Engineer: What surface does this minibinder cover on the nicotinamidase-related amidase from Lachnospiraceae?

The target is MEILLVIDMQQKYMDNYEPDLLDRVNVRIHEAVDAGMPVVYVRNVGKLENEEKYVLAEGLDVVSEYVFAKRWPSAFFSEEFVQFIERMQVDTINMVGVDGRCCVARSALDAKKRGYVVRLYLDSVAATNDNFYIKKLPEMQEAGIEIVSD

The starting binder is MSAEAQALFAQLGALQQQYRRNRRELKRLRRSGRRHRRRIARIERENERLYRQIRRIRAKLIRMMLSAR

The two are predicted to dock like this:
Amino acid sequence: MEILLVIDMQQKYMDNYEPDLLDRVNVRIHEAVDAGMPVVYVRNVGKLENEEKYVLAEGLDVVSEYVFAKRWPSAFFSEEFVQFIERMQVDTINMVGVDGRCCVARSALDAKKRGYVVRLYLDSVAATNDNFYIKKLPEMQEAGIEIVSD
Amino acid sequence: MSAEAQALFAQLGALQQQYRRNRRELKRLRRSGRRHRRRIARIERENERLYRQIRRIRAKLIRMMLSAR
């Protein structure tokens, strides 16, 4: 089974990234829906702070109930997410979201270590520090991550 | 890493720093209501130009980094 994983597209983060990122992520979400591919969301949360501050971005298309919380960079620190993808027999994870050099990169590398096929969609991933993100792309490619460029 | 790529990374970093500085200034100016409309518009146009430059350099660096296997 193939999924689209949308990483940390949360309202509180959107001002850190380019203004057209949200629209580009929504295009990938619509493509997944049209292909019958489940769309899965992870969001970064803190301790006992107001959960409203951790909501998904207002303009983000939320097309499924598969929304999981994580308190560490990698999506694989969400036990519920891991149990979900194992139960659904996921073998391929297509990734979009933020931040390209942190949560996205760590999730992609962790997924690859666990034996998943990983595709990373460059036009729908953003980073606050492009230099570090771009320099990390060869490492991800060498690890076997498929870098999908436009 | 080639000297061309190193120069492009340095240029990208400088453009992003200016882009972020301008965003902070816009935030300050917008808190003043309509008082600074001409200055706000000028900074917004500058950031549109910076963003296009950033996108061009980013795309070139990605092609260079992934093609240099």

Analyst: It covers a hydrophobic patch around target Ile134, Leu137 and Pro138, and an acidic area including target Glu18, Asp20 and Asp130. Every structure and binding outcome here is computed, not measured. Each mutant of this two-helix binder is compared with its parent, the best design so far.

Engineer: Should p.Phe9Asp with p.Arg23Tyr be avoided?

Analyst: Yes, predicted binding drops sharply. In the parent, Phe9 rests against target Asn131, Ile134 and Lys135, and Arg23 hydrogen-bonds to the target's Asp15 backbone. The mutant cannot be placed reliably. A charge may suit that patch poorly, but either substitution could be responsible.

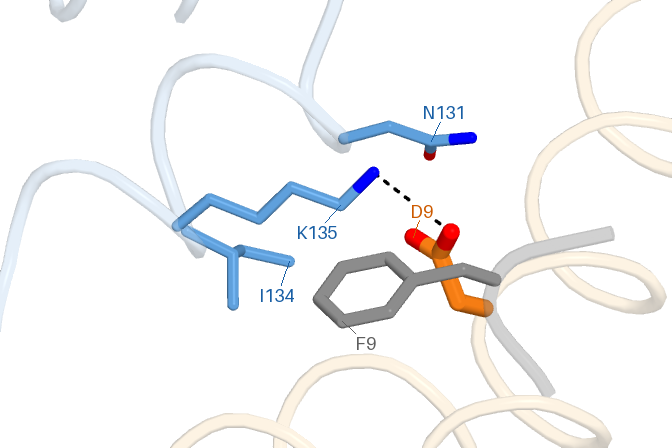
The p.Phe9Asp site, with the old side chain gray, the new one orange, and target Asn131, Ile134 and Lys135 blue. Throughout, dashed lines are the polar contacts of just the one model drawn; the text goes by what most predictions agree on, which may be fewer bonds.

Engineer: Which binds more tightly, the parent or a mutant with p.Arg20Met and p.Tyr51Phe?

Analyst: Neither; the predictions look equivalent. Binder Arg20 grazes target Thr128, whereas methionine lies against target Asn16. Binder Phe51 keeps tyrosine's packing with target Glu18 and Asp20, but lacks the hydroxyl that bonds to Asp20. That bond may be dispensable, or its loss offset.

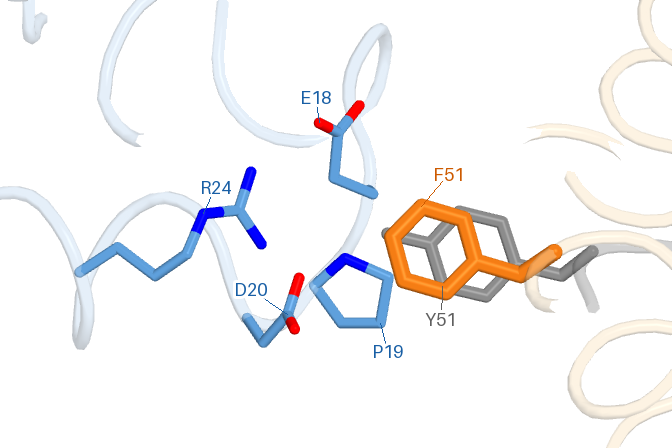
The p.Tyr51Phe site beside target Glu18, Pro19, Asp20 and Arg24.

Engineer: How would p.Gln16Asn with p.Leu61Ile change the interaction?

Analyst: The prediction is little change. The shorter amide keeps its hydrogen bond to target Asp130 but loses packing there, and isoleucine only brushes target Ile134, where leucine sits snugly. Meanwhile, binder Leu12 meets target Asp130, and binder Arg69 pairs with target Glu142.

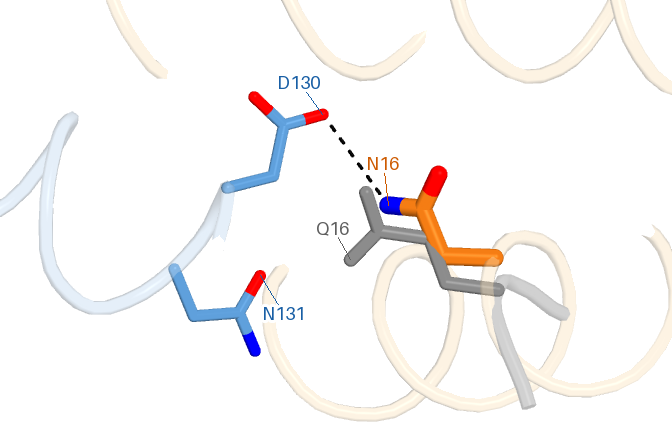
The p.Gln16Asn site beside target Asp130 and Asn131.

Engineer: Should p.Arg69Gln be avoided?

Analyst: Not necessarily; it is predicted to be neutral. The binder's terminal arginine hardly reaches target Gln141. Glutamine settles against target Pro138, and binder Met1 meets target Lys135, without evident benefit.

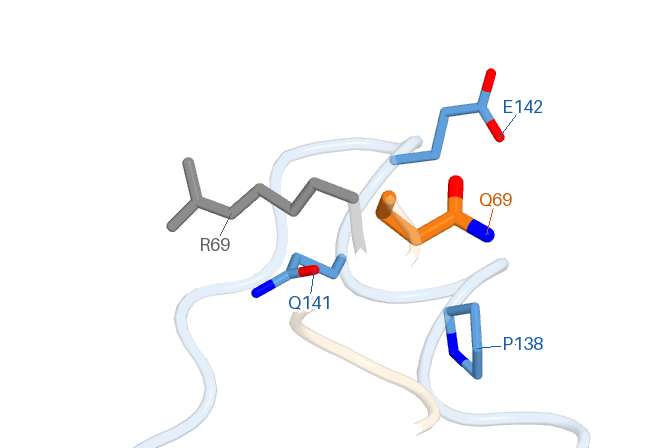
The p.Arg69Gln site near target Pro138, Gln141 and Glu142.

Engineer: Compare p.Arg23Pro plus p.Tyr51Gly with the parent: which binds more tightly?

Analyst: The parent is expected to. Proline loses the hydrogen bond to the target's Asp15 backbone, and glycine gives up target Glu18 and Asp20. Binder Phe9 also loses its backbone bond to target Asn131. Both new residues tend to destabilize helices, which may contribute.

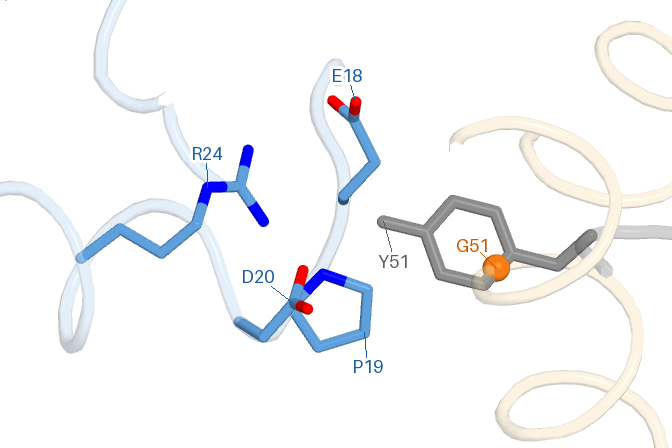
The p.Tyr51Gly site beside target Glu18, Pro19, Asp20 and Arg24.

Engineer: How would p.Gln16Asn alone change the interaction?

Analyst: It would greatly strengthen predicted binding, and this mutant becomes the parent. Asparagine again keeps the hydrogen bond to target Asp130 while binder Leu12 takes over the packing. Those contacts hardly explain so large a gain, but the comparison suggests that p.Leu61Ile cancels it in the earlier pair.

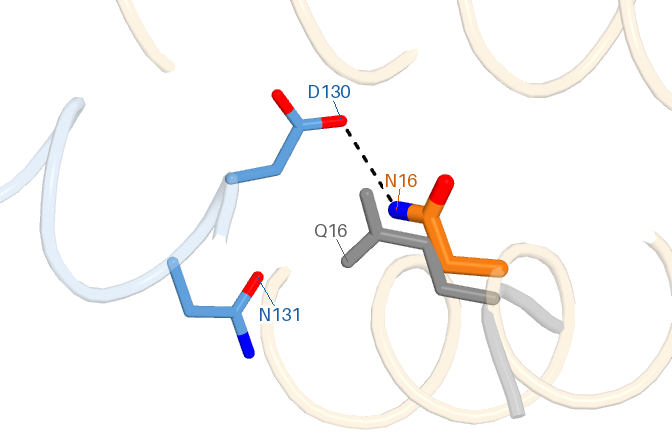
The p.Gln16Asn substitution with target Asp130 and Asn131.

Engineer: Should p.Leu12Asn with p.Tyr51Lys be avoided?

Analyst: No, the pair boosts predicted binding, and both carry forward. Binder Asn12 replaces nonpolar contact at target Asp130 with hydrogen bonds to Asp130 and Asn131. Binder Lys51 trades tyrosine's packing and hydrogen bonds for a salt bridge to target Asp20. Both plausibly suit this polar surface, although binder Asn16 loses its bond to target Asp130, and binder Arg55 moves away from target Asp20 and the like-charged Arg24.

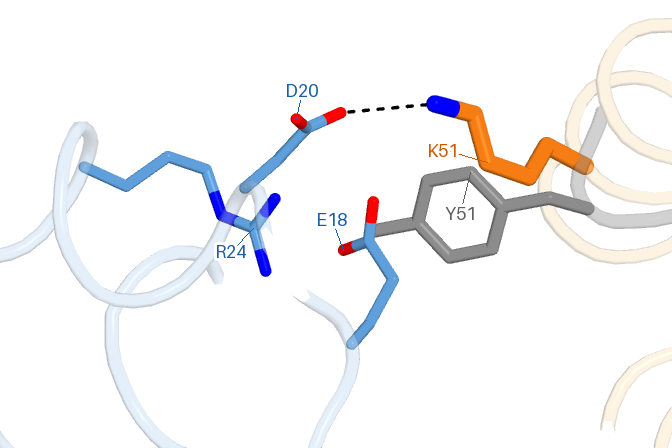
The p.Tyr51Lys site beside target Glu18, Asp20 and Arg24.

Engineer: Which holds the target more tightly, the p.Arg58Gln mutant or this parent?

Analyst: The parent, by a wide predicted margin. Glutamine hydrogen-bonds to target Asp130 and touches Ile134, but cannot reproduce arginine's salt bridge to Asp130. Binder Asn12 also loses its bond to that aspartate. The missing charge is a plausible cause.

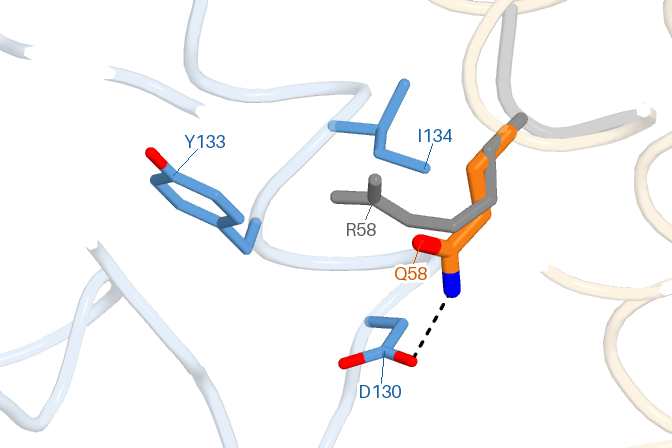
The p.Arg58Gln site among target Asp130, Tyr133 and Ile134.

Engineer: What would p.Leu61Gly with p.Ile62Ala do to the interaction?

Analyst: They are predicted to weaken it severely, leaving no dependable binding arrangement. Binder Leu61 covers target Ile134, while binder Ile62 fits against target Leu122, Ile134 and Leu137. Trimming both probably removes much of the hydrophobic contact.

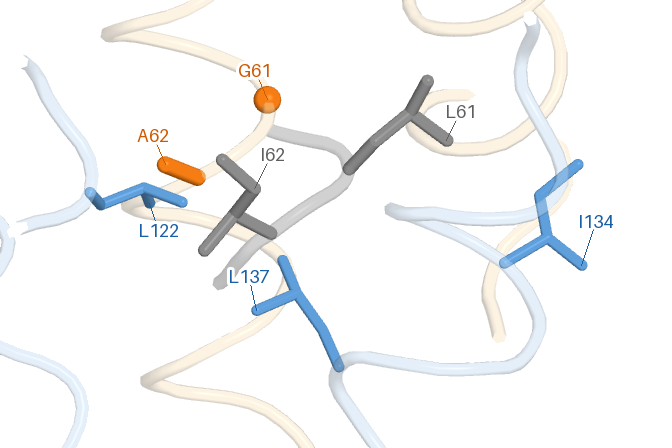
The p.Leu61Gly and p.Ile62Ala sites facing target Leu122, Ile134 and Leu137.

Engineer: Is p.Lys51Gln with p.Leu66Gln a pair to avoid?

Analyst: Yes, computed binding falls steeply, and the binder's placement becomes uncertain. The parent's Lys51 pairs with target Asp20, and its Leu66 lies against target Leu137, Gln141 and Ile147. The glutamines remove a charge and a hydrophobic group together, so their effects cannot be separated.

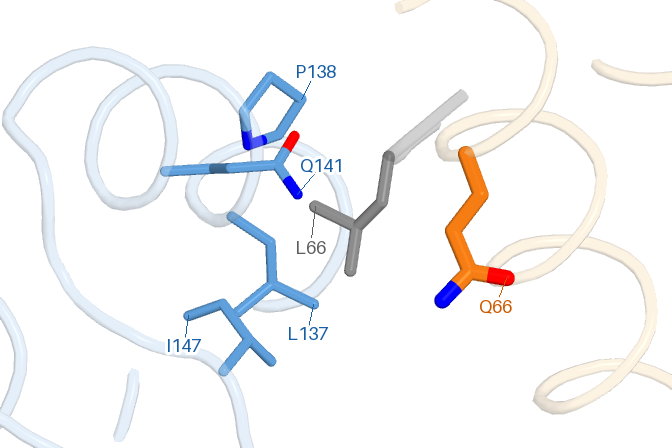
The p.Leu66Gln site, overlaid on the parent's pose, with target Leu137, Pro138, Gln141 and Ile147.

Engineer: Between the parent and p.Phe9Tyr plus p.Leu61Asp, which binds more tightly?

Analyst: The parent, by far, in the predictions. Both original side chains press against target Ile134, and the mutant has no trustworthy placement. Burying a hydroxyl or a carboxylate there probably costs favorable contact with water.

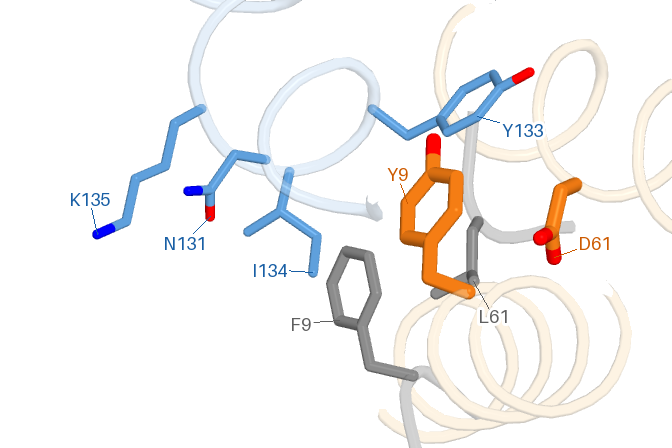
The p.Phe9Tyr and p.Leu61Asp sites around target Asn131, Tyr133, Ile134 and Lys135.

Engineer: How would p.Arg20Lys with p.Arg23Trp change the interaction?

Analyst: They are expected to strengthen it, and both join the parent. Binder Arg23 bonds to the backbone of target Asp15 and Tyr17 and touches Pro19. Tryptophan keeps the Asp15 bond and spreads across target Tyr17, Glu18 and Pro19. Binder position 20 merely shifts a glancing contact from target Thr128 to target Asn16. The broad ring seems the likelier contributor, though no mutant isolates it.

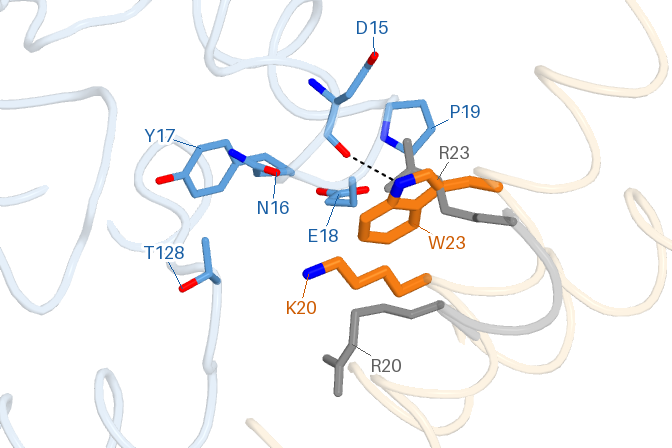
The p.Arg23Trp and p.Arg20Lys sites with target Asp15 through Pro19 and Thr128.

Engineer: Should p.Phe9Asn with p.Leu61Trp be avoided?

Analyst: Yes, modelled binding drops heavily, with no reliable complex to inspect. Of two binder side chains covering target Ile134, one becomes small and polar and the other much bulkier. Lost packing, crowding or both could be responsible.

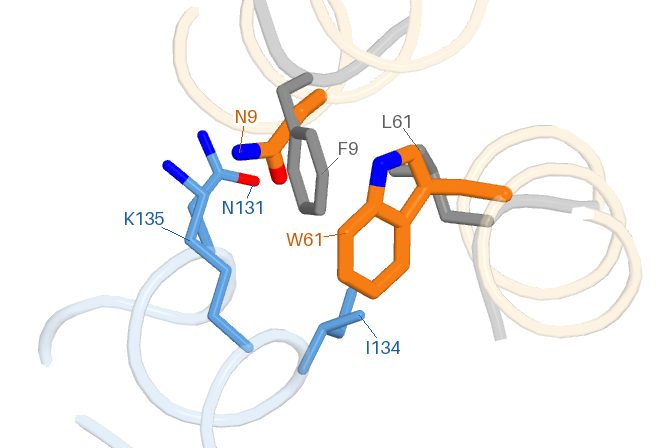
The p.Phe9Asn and p.Leu61Trp sites, overlaid on the parent's pose, with target Asn131, Ile134 and Lys135.

Engineer: Compare p.Arg58Lys plus p.Arg69Asp with the parent: which binds more tightly?

Analyst: The parent is predicted to bind far more tightly. Lysine keeps the salt bridge to target Asp130, and neither residue at binder position 69 makes a stable contact, so local contacts don't explain it. Elsewhere, despite some new contacts, binder Tyr19 loses its bond to target Glu18, and binder Trp23 lifts off target Tyr17 and Glu18. Arginine's shape may matter at position 58, but the added acid could also hurt.

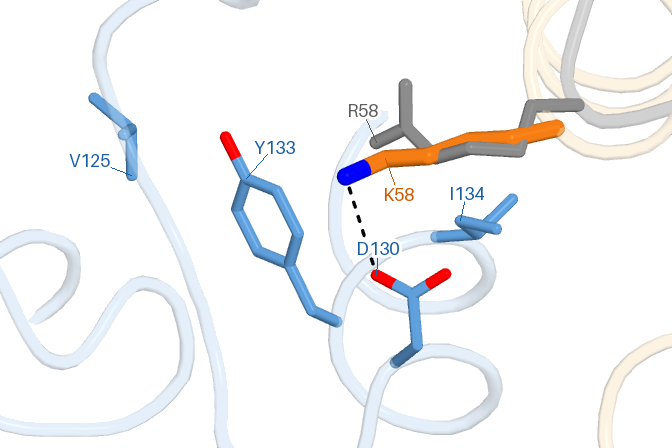
The p.Arg58Lys site among target Val125, Asp130, Tyr133 and Ile134.

Engineer: How would p.Arg24Tyr with p.Leu66Tyr affect the interaction?

Analyst: They would weaken it, according to the prediction. Binder position 24 switches its hydrogen bond from target Asn16 to the Asp15 backbone. Binder Tyr66 retains target Leu137 and Gln141 but loses Pro138, and binder Met65 leaves target Lys135. The ring may fit less well than leucine, though either substitution could matter.

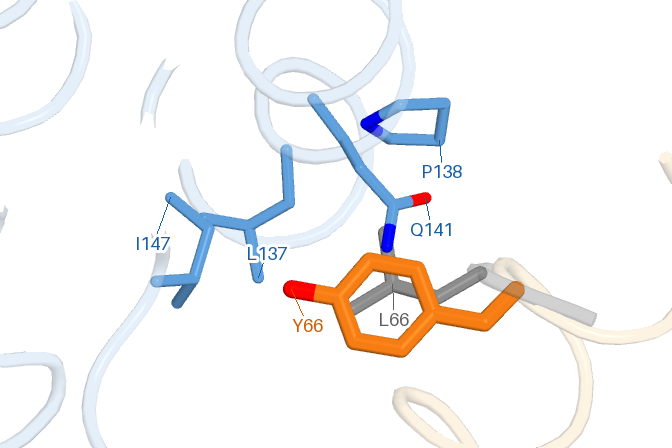
The p.Leu66Tyr site beside target Leu137, Pro138, Gln141 and Ile147.

Engineer: Should the reversion p.Asn12Leu be avoided?

Analyst: Yes, predicted binding falls sharply. Leucine cannot make asparagine's hydrogen bonds to target Asp130 and Asn131, and only skims them. Binder Trp23 and Leu61 lose packing too. This single substitution suggests that Asn12 helps seat the wider interface.

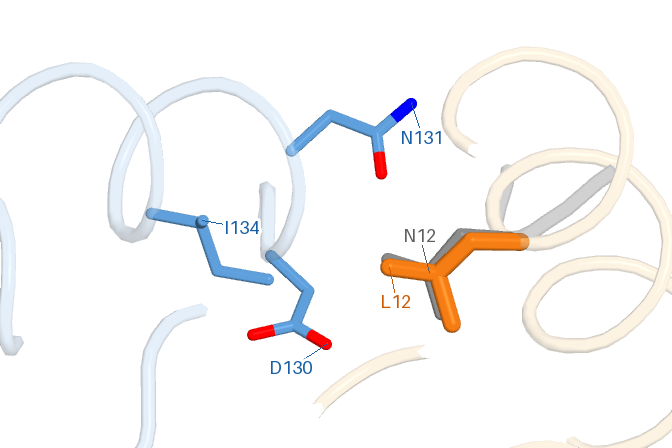
The p.Asn12Leu site near target Asp130, Asn131 and Ile134.

Engineer: Which binds more tightly, the p.Arg69Ile mutant or the parent?

Analyst: Neither; they are modelled as about equal, so the parent stays. Isoleucine reaches target Pro138 and Gln141, whereas arginine has no lasting contact. Extra packing at the binder's tip again seems to add little.

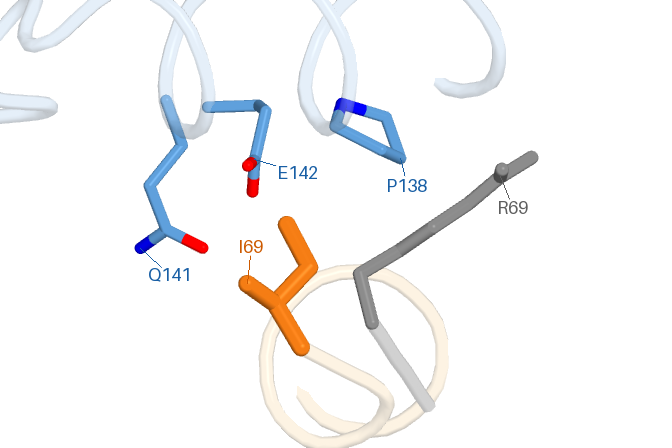
The p.Arg69Ile site near target Pro138, Gln141 and Glu142.

Engineer: Which design is best overall?

Analyst: The one carrying p.Leu12Asn, p.Gln16Asn, p.Arg20Lys, p.Arg23Trp and p.Tyr51Lys. It has a confidently modelled interface and is predicted to bind far better than the start.

Its sequence is MSAEAQALFAQNGALNQQYKRNWRELKRLRRSGRRHRRRIARIERENERLKRQIRRIRAKLIRMMLSAR

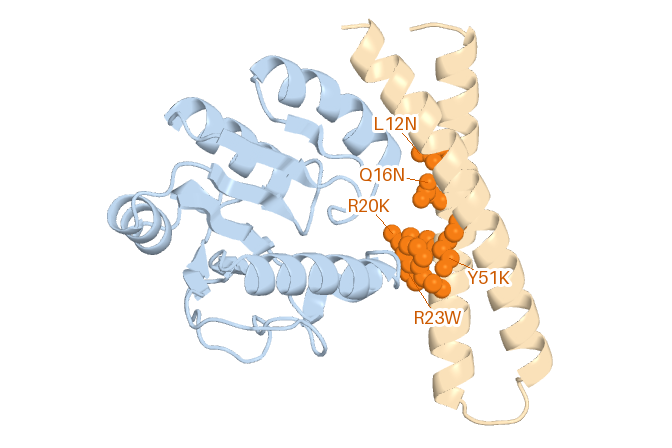
The final complex, with the target pale blue, the binder pale orange and side chains that differ from the start as orange spheres.

Engineer: What does this target want from a binder?

Analyst: The predictions favor hydrophobic binder residues Phe9, Leu61, Ile62, Met65 and Leu66 over the patch around target Ile134, Leu137 and Pro138. Beside it, they favor binder Asn12 for hydrogen bonds to target Asp130 and Asn131, binder Arg58 for a salt bridge to Asp130, and the shorter amide at binder position 16. Along target Asp15 to Asp20, they favor a broad ring at binder position 23 and a positive charge at 51, though both preferences rest on paired substitutions.

They argue against leucine at binder position 12 and glutamine at 58. Paired substitutions also caution against shrinking, enlarging or adding polarity to the hydrophobic anchors, and against proline or glycine in the contacting helices.